Side-chain edits to a minibinder for a DUF4871 domain-containing protein

The target is a DUF4871 domain-containing protein from Bacillaceae.

Target sequence: MKRWLAFLPVLLILLTSCNGDGQAVTKQVVQKENQAEVSNTFTSGSYKMIGEEERIGFIYSDASAFKVGEPNKYMWHLWGDEDELDGSLKVIGTHQETNEEIVVFESDELAGPHNGADAHIPSTMQLPSIGIWELDAYVGEEFFGTVVVEVM

Starting binder sequence: MTIKEQIKENLEKLWKLLDKAQKSEKKGKLPTQEEMKEIMKTLIKIEKLLKELGKSEEDVQKFRDLVYAFVWQPENAPEGVEPLKEKLEAVVN

The predicted pose of the binder on its target:
């Protein structure tokens, strides 16, 4: 089933409904910070990815959807300058509701250009509980970007 | 050690890692994060050595794609790592 289409309208509706009054915008912004939205999907090369187009993402499909406690293989892709991509990749996951924080995986050196990205690295990842997880990526100890996923 | 000798040494390491990973995955266990990290470290080292040997970026990409096909779809390689070894050696030579 195509569940990604259902998430996009919700995000757009929230942004659109904030154009009426300043007080509505303020309240929506506060709630949005407490309820991160699952990242959009995009295509690069011949693959569908989840993340932020032209910045960070990994190949993602119904077959690799996160299920609690089940590991799967995910190929991360990063777009950036040579200096930003020089280093190891470390991904910190934070559960939206509980604030549980884990190291999801670490890699040494990033591999080179692949699938239209400037750098890439395969990973094995799993997440320990149901819900929305923010996956924050750091390259060489510097924050690079975030991918938000839902675990069933 | 010569570049070719370094490539051969790392290729043998890569084969052992891939063989172990495939056997585990046939039992329903994916590569651990440490196993994936070691596979990738070895692959990246081989790619750098291939470039030093004068192989084109296209040859390096072909090598990588062969390894990735094996890692992502090990159920499609029922004969194990042996046919992959021949394909990888053909790229190296």
């Amino acid at each position: 089933m195509k569940r990604w289409l259902a998430f996009l309208p919700v995000l757009l509706i929230l942004l659109t409904s904030c154009n009426g009054d300043g007080q509505a915008v303020t309240k929506q912004v506060v709630q949005k910070e407490n309820q991160a939205e699952v990242s959009n999907t995009f295509t690069s090369g011949s693959y569908k990815m989840i993340g932020e187009e032209e910045r960070i993402g990994f190949i993602y499909s119904d077959a690799s959807a996160f299920k609690v406690g089940e590991p799967n293989k995910y190929m991360w892709h990063l777009w950036g300058d040579e200096d930003e991509l020089d280093g190891s990749l470390k991904v910190i996951g934070t559960h939206q509701e509980t604030n549980e924080e884990i190291v999801v995986f670490e890699s040494d050196e990033l591999a080179g250009p692949h699938n239209g990205a400037d750098a890439h690295i395969p990973s094995t990842m799993q997440l320990p509980s149901i819900g929305i997880w923010e996956l924050d990526a750091y390259v060489g100890e510097e924050f690079f970007g975030t991918v938000v996923v839902e675990v069933m | 050690m010569t570049i070719k000798e370094q490539i051969k040494e790392n290729l043998e390491k890569l084969w052992k890692l891939l063989d172990k990973a495939q056997k585990s995955e046939k039992k329903g266990k994916l590569p651990t994060q440490e196993e994936m990290k070691e596979i990738m470290k070895t692959l990246i080292k081989i790619e750098k050595l291939l470039k030093e040997l004068g192989k084109s970026e296209e040859d390096v990409q072909k090598f990588r794609d062969l390894v990735y096909a094996f890692v992502w779809q090990p159920e499609n390689a029922p004969e194990g790592v042996e046919p992959l070894k021949e394909k990888l050696e053909a790229v190296v030579n």

The structures and outcomes here are computed rather than measured, so every effect on binding is a prediction.

The first step is L30I, in the loop before the binder's second helix, where Leu30 lies against the target's Pro71 and Asn72. The modelled interface improves, and the edit is kept. Ile30 holds both contacts and also reaches the target's Lys73 and Thr124, while binder Lys37 stops packing on Asp108. The branched side chain may fit a little better here, although one comparison is thin evidence.

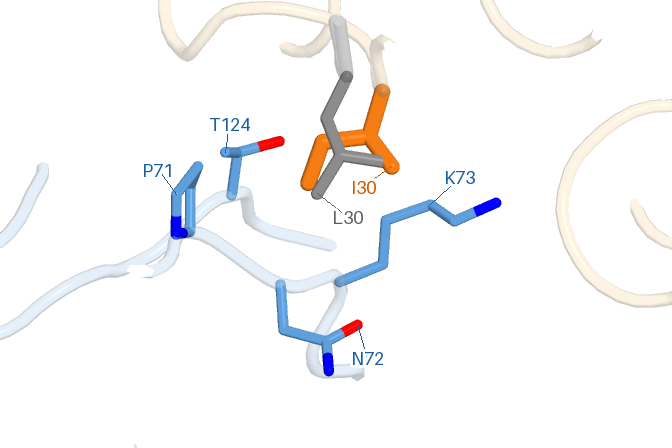
L30I beside target Pro71, Asn72, Lys73 and Thr124, with the old side chain gray, the new one orange and the target's residues blue. Each close-up shows one of several predicted models, with close polar atoms joined by dashes; some don't hold up in repeat predictions, and the text doesn't count them.

Next comes W72F, in the third helix, where the tryptophan rests on the target's Lys73 and Pro122. Again the modelled interface improves, and the edit carries forward. Phe72 keeps those partners and packs on Met75 too, though binder Lys37 loses a salt bridge to Asp108. The smaller ring probably settles more easily onto the nonpolar surface of methionine, proline and the lysine's stem.

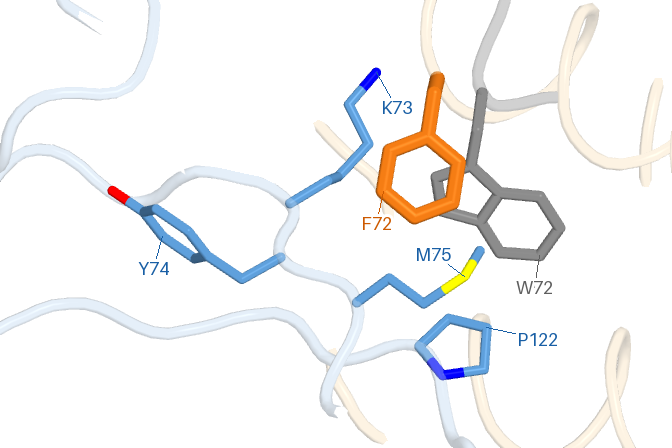
W72F with target Lys73, Tyr74, Met75 and Pro122.

K37P replaces a second-helix lysine that lies across the target's Ser107 and Asp108. Compared with the best design so far, the modelled interface deteriorates, so lysine stays. Pro37 only grazes the target's Glu106, and binder Gln33 loses its hydrogen bond to the Thr124 backbone, although binder Lys41 picks up a salt bridge to Asp108. Proline lacks the reach and charge for this acidic stretch, and it may also strain the helix.

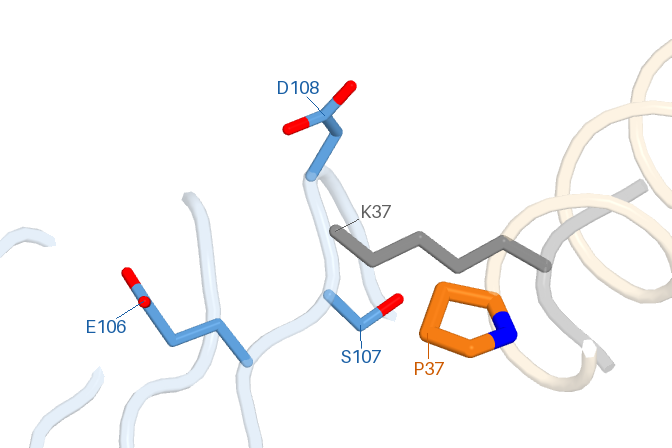
K37P with target Glu106, Ser107 and Asp108.

Y68E changes a third-helix tyrosine that packs against the target's Met75, His114, His120 and Pro122 and hydrogen-bonds to His120. The modelled interface deteriorates sharply, and the edit is dropped. Glu68 touches Met75 and hydrogen-bonds to both histidines, but the packing on them and on Pro122 is gone, as is the bond from binder Arg64 to His114. Polar contacts apparently cannot replace a broad ring in this partly nonpolar site.

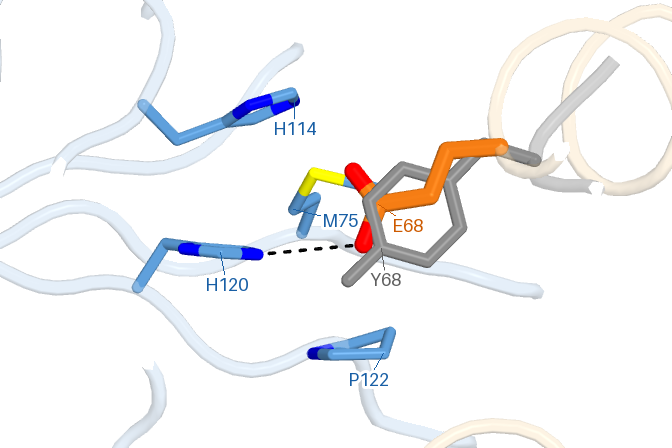
Y68E with target Met75, His114, His120 and Pro122.

In K62A, the third helix gives up a lysine that makes no lasting contact with the target. The modelled interface is essentially unchanged, and the edit is not taken up. Ala62 is just as detached, which probably explains the indifference. Elsewhere, binder Lys37 trades packing on Ser107 for a salt bridge to Asp108.

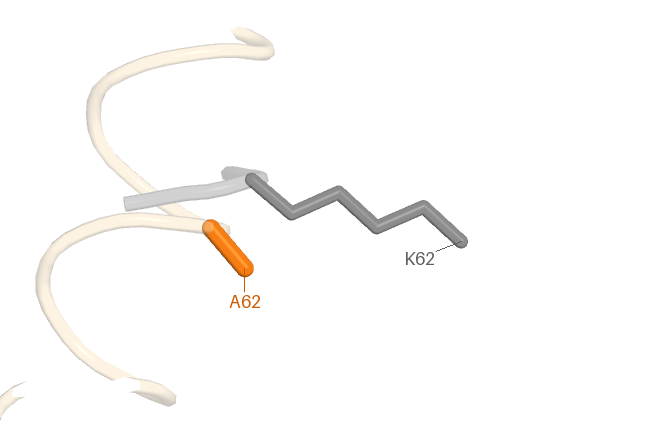
K62A, with no target residue near enough to be drawn.

The next step, V71I, enlarges a third-helix residue whose backbone hydrogen-bonds to the target's Lys73. The modelled interface holds level, and valine remains. Ile71 makes the same bond and nothing more, as one might expect when the contact belongs to the main chain.

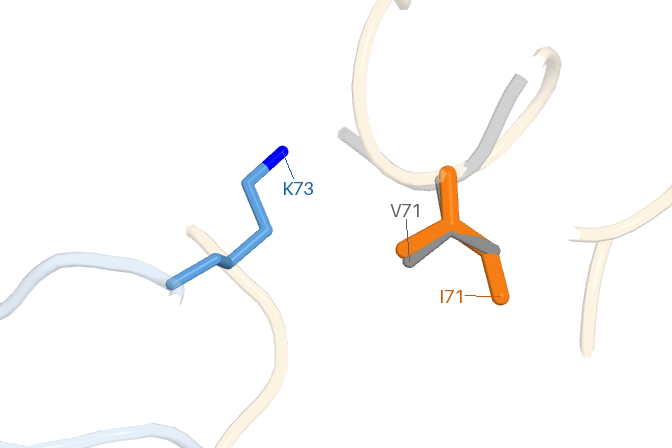
V71I with target Lys73.

R64Y, on the same helix, removes an arginine that both leans on and hydrogen-bonds to the target's His114. A large deterioration of the modelled interface follows, and the edit is discarded. Tyr64 packs on the target's Tyr47 and His114 and bonds to Asn115, but the whole binder shifts. Some new contacts form along the binder, while its Gln33 loses hold of Val104 and Thr124 and its Lys37 leaves Ser107. A rigid ring probably cannot reproduce the flexible arginine's bond to His114 in the original pose.

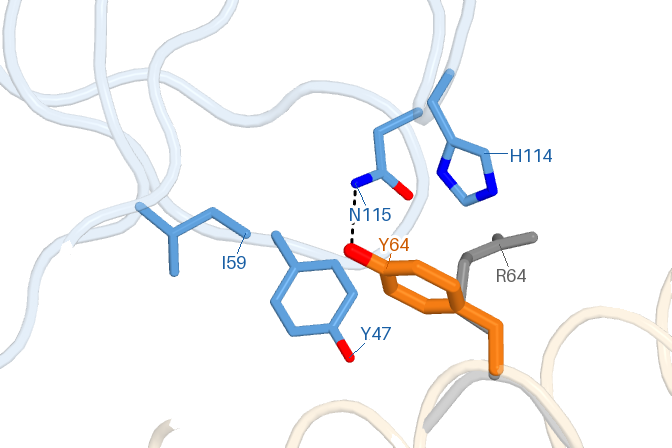
R64Y with target Tyr47, Ile59, His114 and Asn115, the old binder laid onto the new pose.

I44K, Q61K and E79D are tried together. Ile44, in the second helix, touches the target's Ala111, while Gln61 in the third helix and Glu79 in a loop have no persistent partner. The modelled interface comes out about the same, and the set is not kept. Lys44 still packs on Ala111 and adds a hydrogen bond to the target's Glu109 backbone, while Lys61 and Asp79 stay clear of the target. Lost packing, of binder Met40 on Ile121 and binder Tyr68 on Pro122, may offset the new bond.

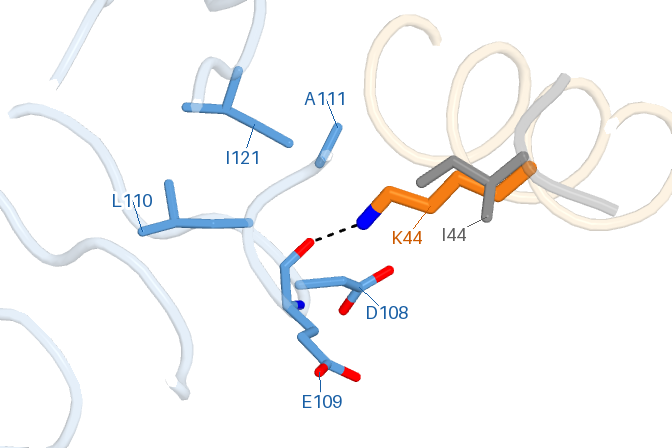
I44K with target Asp108, Glu109, Leu110, Ala111 and Ile121.

Another step combines I30M, R64N and Y68F. Ile30 sits against the target's Pro71, Asn72, Lys73 and Thr124, Arg64 holds His114, and Tyr68 packs among Met75, His114, His120 and Pro122 with its bond to His120. The modelled interface deteriorates greatly, and none of the edits survives. The pose moves. Met30 misses Thr124, Asn64 leaves His114 for the Pro113 backbone and His120, and Phe68 retains Met75 and His114 but turns toward the target's Tyr47 and Ile59. Losing the bonds from these residues to both histidines is a plausible cause, though no single edit can be blamed.

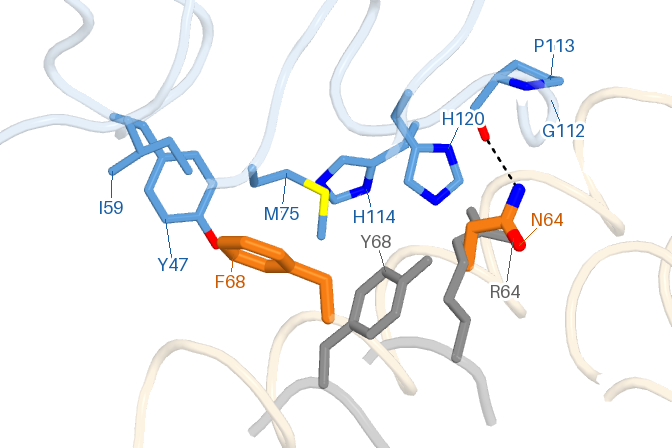
Y68F and R64N with target Tyr47, Ile59, Met75, Pro113, His114 and His120.

E25W, K37N and F72E also come as a group. Glu25, in the first helix, forms a salt bridge with the target's Lys73, Lys37 lies on Ser107 and Asp108, and Phe72 covers Lys73, Met75 and Pro122. The result is a deterioration of the modelled interface, so the best design so far stands. Trp25 finds no stable partner, Asn37 bonds to the Glu106 backbone, and Glu72 takes over the salt bridge to Lys73 at the expense of the ring's packing. Binder Gln33 and Met36 lose contacts too. The loss of nonpolar cover probably matters, but the edits cannot be separated.

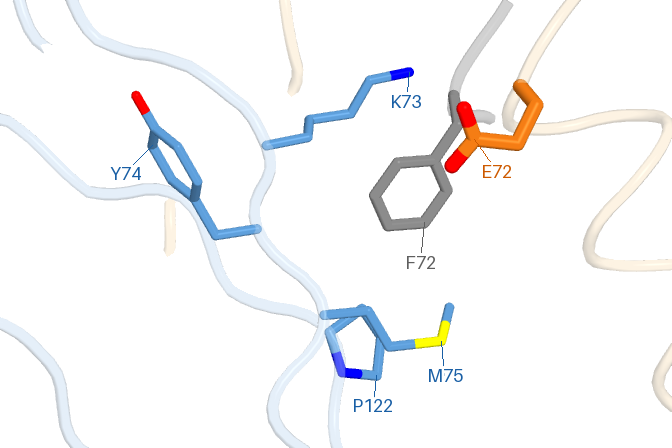
F72E with target Lys73, Tyr74, Met75 and Pro122.

I44K and Q61K now return with A77Y. Of the old residues, only Ile44 steadily touches the target, at Ala111; Ala77 is in a binder loop. The modelled interface improves, and all three edits are carried forward. Lys44 again packs on Ala111 and bonds to the Glu109 backbone, the same packing on Ile121 and Pro122 is lost, and binder Gln33 lets go of Val104. Neither Lys61 nor Tyr77 engages the target. This set differs from the earlier one only in having A77Y instead of E79D, so the contacts do not explain the gain.

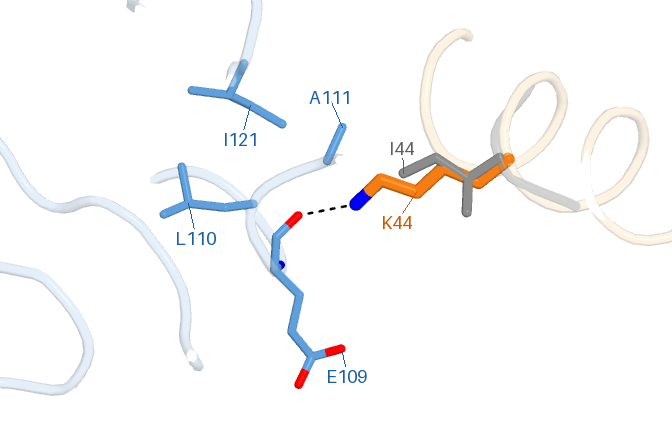
I44K with target Glu109, Leu110, Ala111 and Ile121.

K37R alters the lysine that now bonds to the target's Glu106 backbone as well as lying on Ser107 and Asp108. There is little change in the modelled interface, and lysine is retained. Arg37 concentrates on Asp108, with packing and a salt bridge, and binder Gln33 regains its bond to Val104. Either long, positive side chain seems to suit this acidic loop.

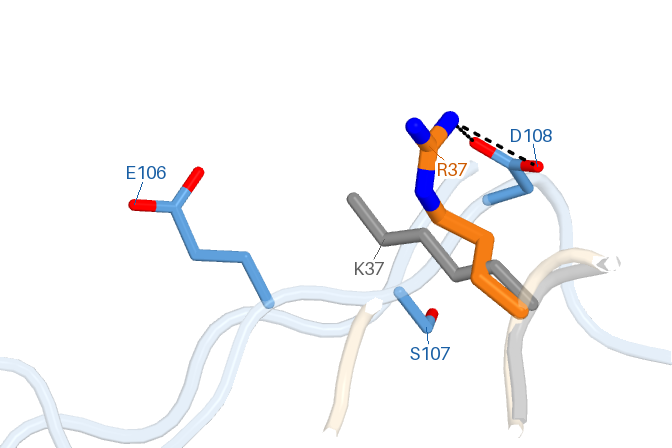
K37R with target Glu106, Ser107 and Asp108.

With D65W, a third-helix aspartate that just brushes the target's His114 becomes a tryptophan. The modelled interface neither improves nor deteriorates, and the edit is set aside. Binder Gln33 and Arg64 gain bonds to the Val104 and Pro113 backbones, but Trp65 has no steady contact, so its extra surface apparently goes unused.

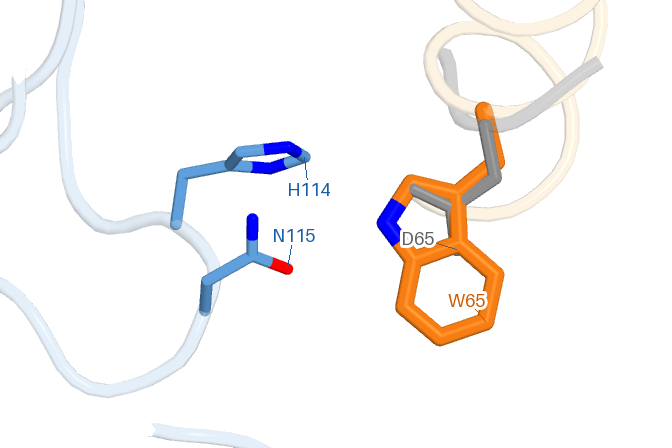
D65W with target His114 and Asn115.

M36L edits a second-helix methionine lying on the target's Lys73, Pro122 and Ser123. The modelled interface stays much as it was, and methionine remains. Leu36 exchanges Lys73 for Thr124, while binder Ile30 loses Lys73 and binder Lys37 its bond to Glu106. A nonpolar side chain of similar size seems to serve about equally well.

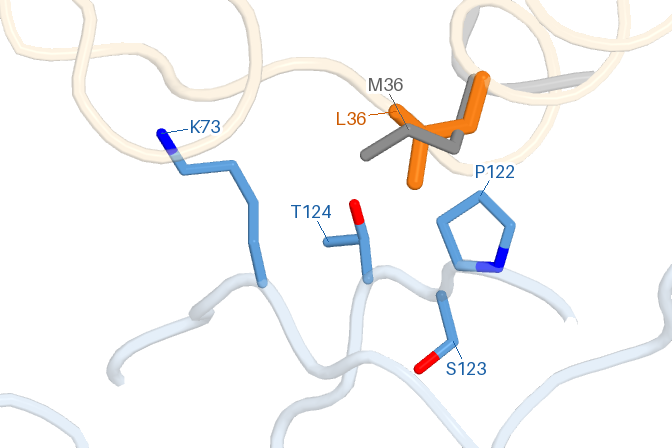
M36L with target Lys73, Pro122, Ser123 and Thr124.

I30L restores the original loop residue in place of the isoleucine touching the target's Pro71, Asn72, Lys73 and Thr124. The modelled interface is about level, and isoleucine stays. Leu30 now makes all the same contacts, so the early advantage of isoleucine seems to have depended on the surrounding design.

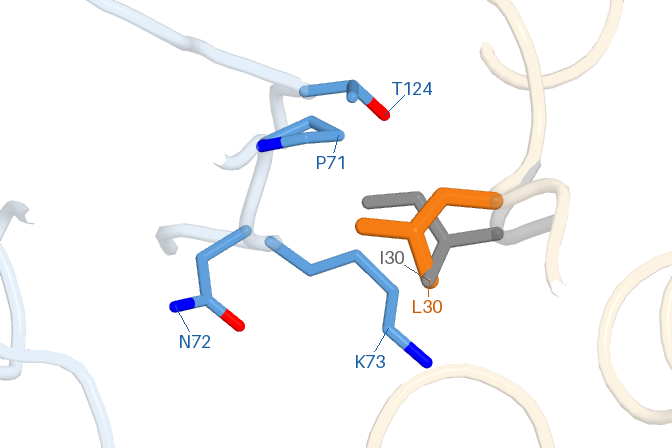
I30L with target Pro71, Asn72, Lys73 and Thr124.

The best design overall carries L30I, I44K, Q61K, W72F and A77Y. Its modelled interface is confidently predicted and greatly improved over the start.

Final binder sequence: MTIKEQIKENLEKLWKLLDKAQKSEKKGKIPTQEEMKEIMKTLKKIEKLLKELGKSEEDVKKFRDLVYAFVFQPENYPEGVEPLKEKLEAVVN

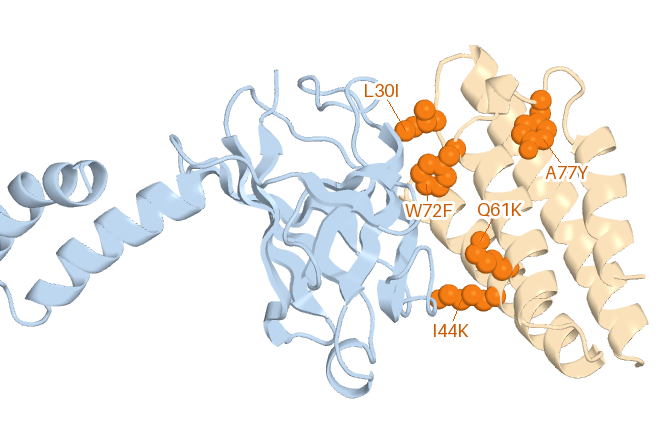
The final complex, target pale blue and binder pale orange, with the side chains that differ from the start as orange spheres.

The predictions favor a binder that covers the target's Met75, Pro122 and Lys73 stem with nonpolar side chains and hydrogen-bonds to His114 and His120. That means tyrosine at binder position 68, arginine at 64 and an aromatic ring at 72, preferably phenylalanine. Isoleucine or leucine suits 30, and methionine or leucine suits 36. Along the target's acidic stretch from Glu106 to Glu109, lysine or arginine fits at 37, and lysine is accommodated at 44, though its own benefit is unproven. Binder Glu25, Pro31, Gln33, Met40 and Val71 supply further contacts, whose individual worth is not established. The predictions argue against glutamate at 68, tyrosine at 64 and proline at 37, and, less firmly, against a charge at 72 or changing 64 and 68 together. The edits at 62, 65 and 71 offer no predicted gain.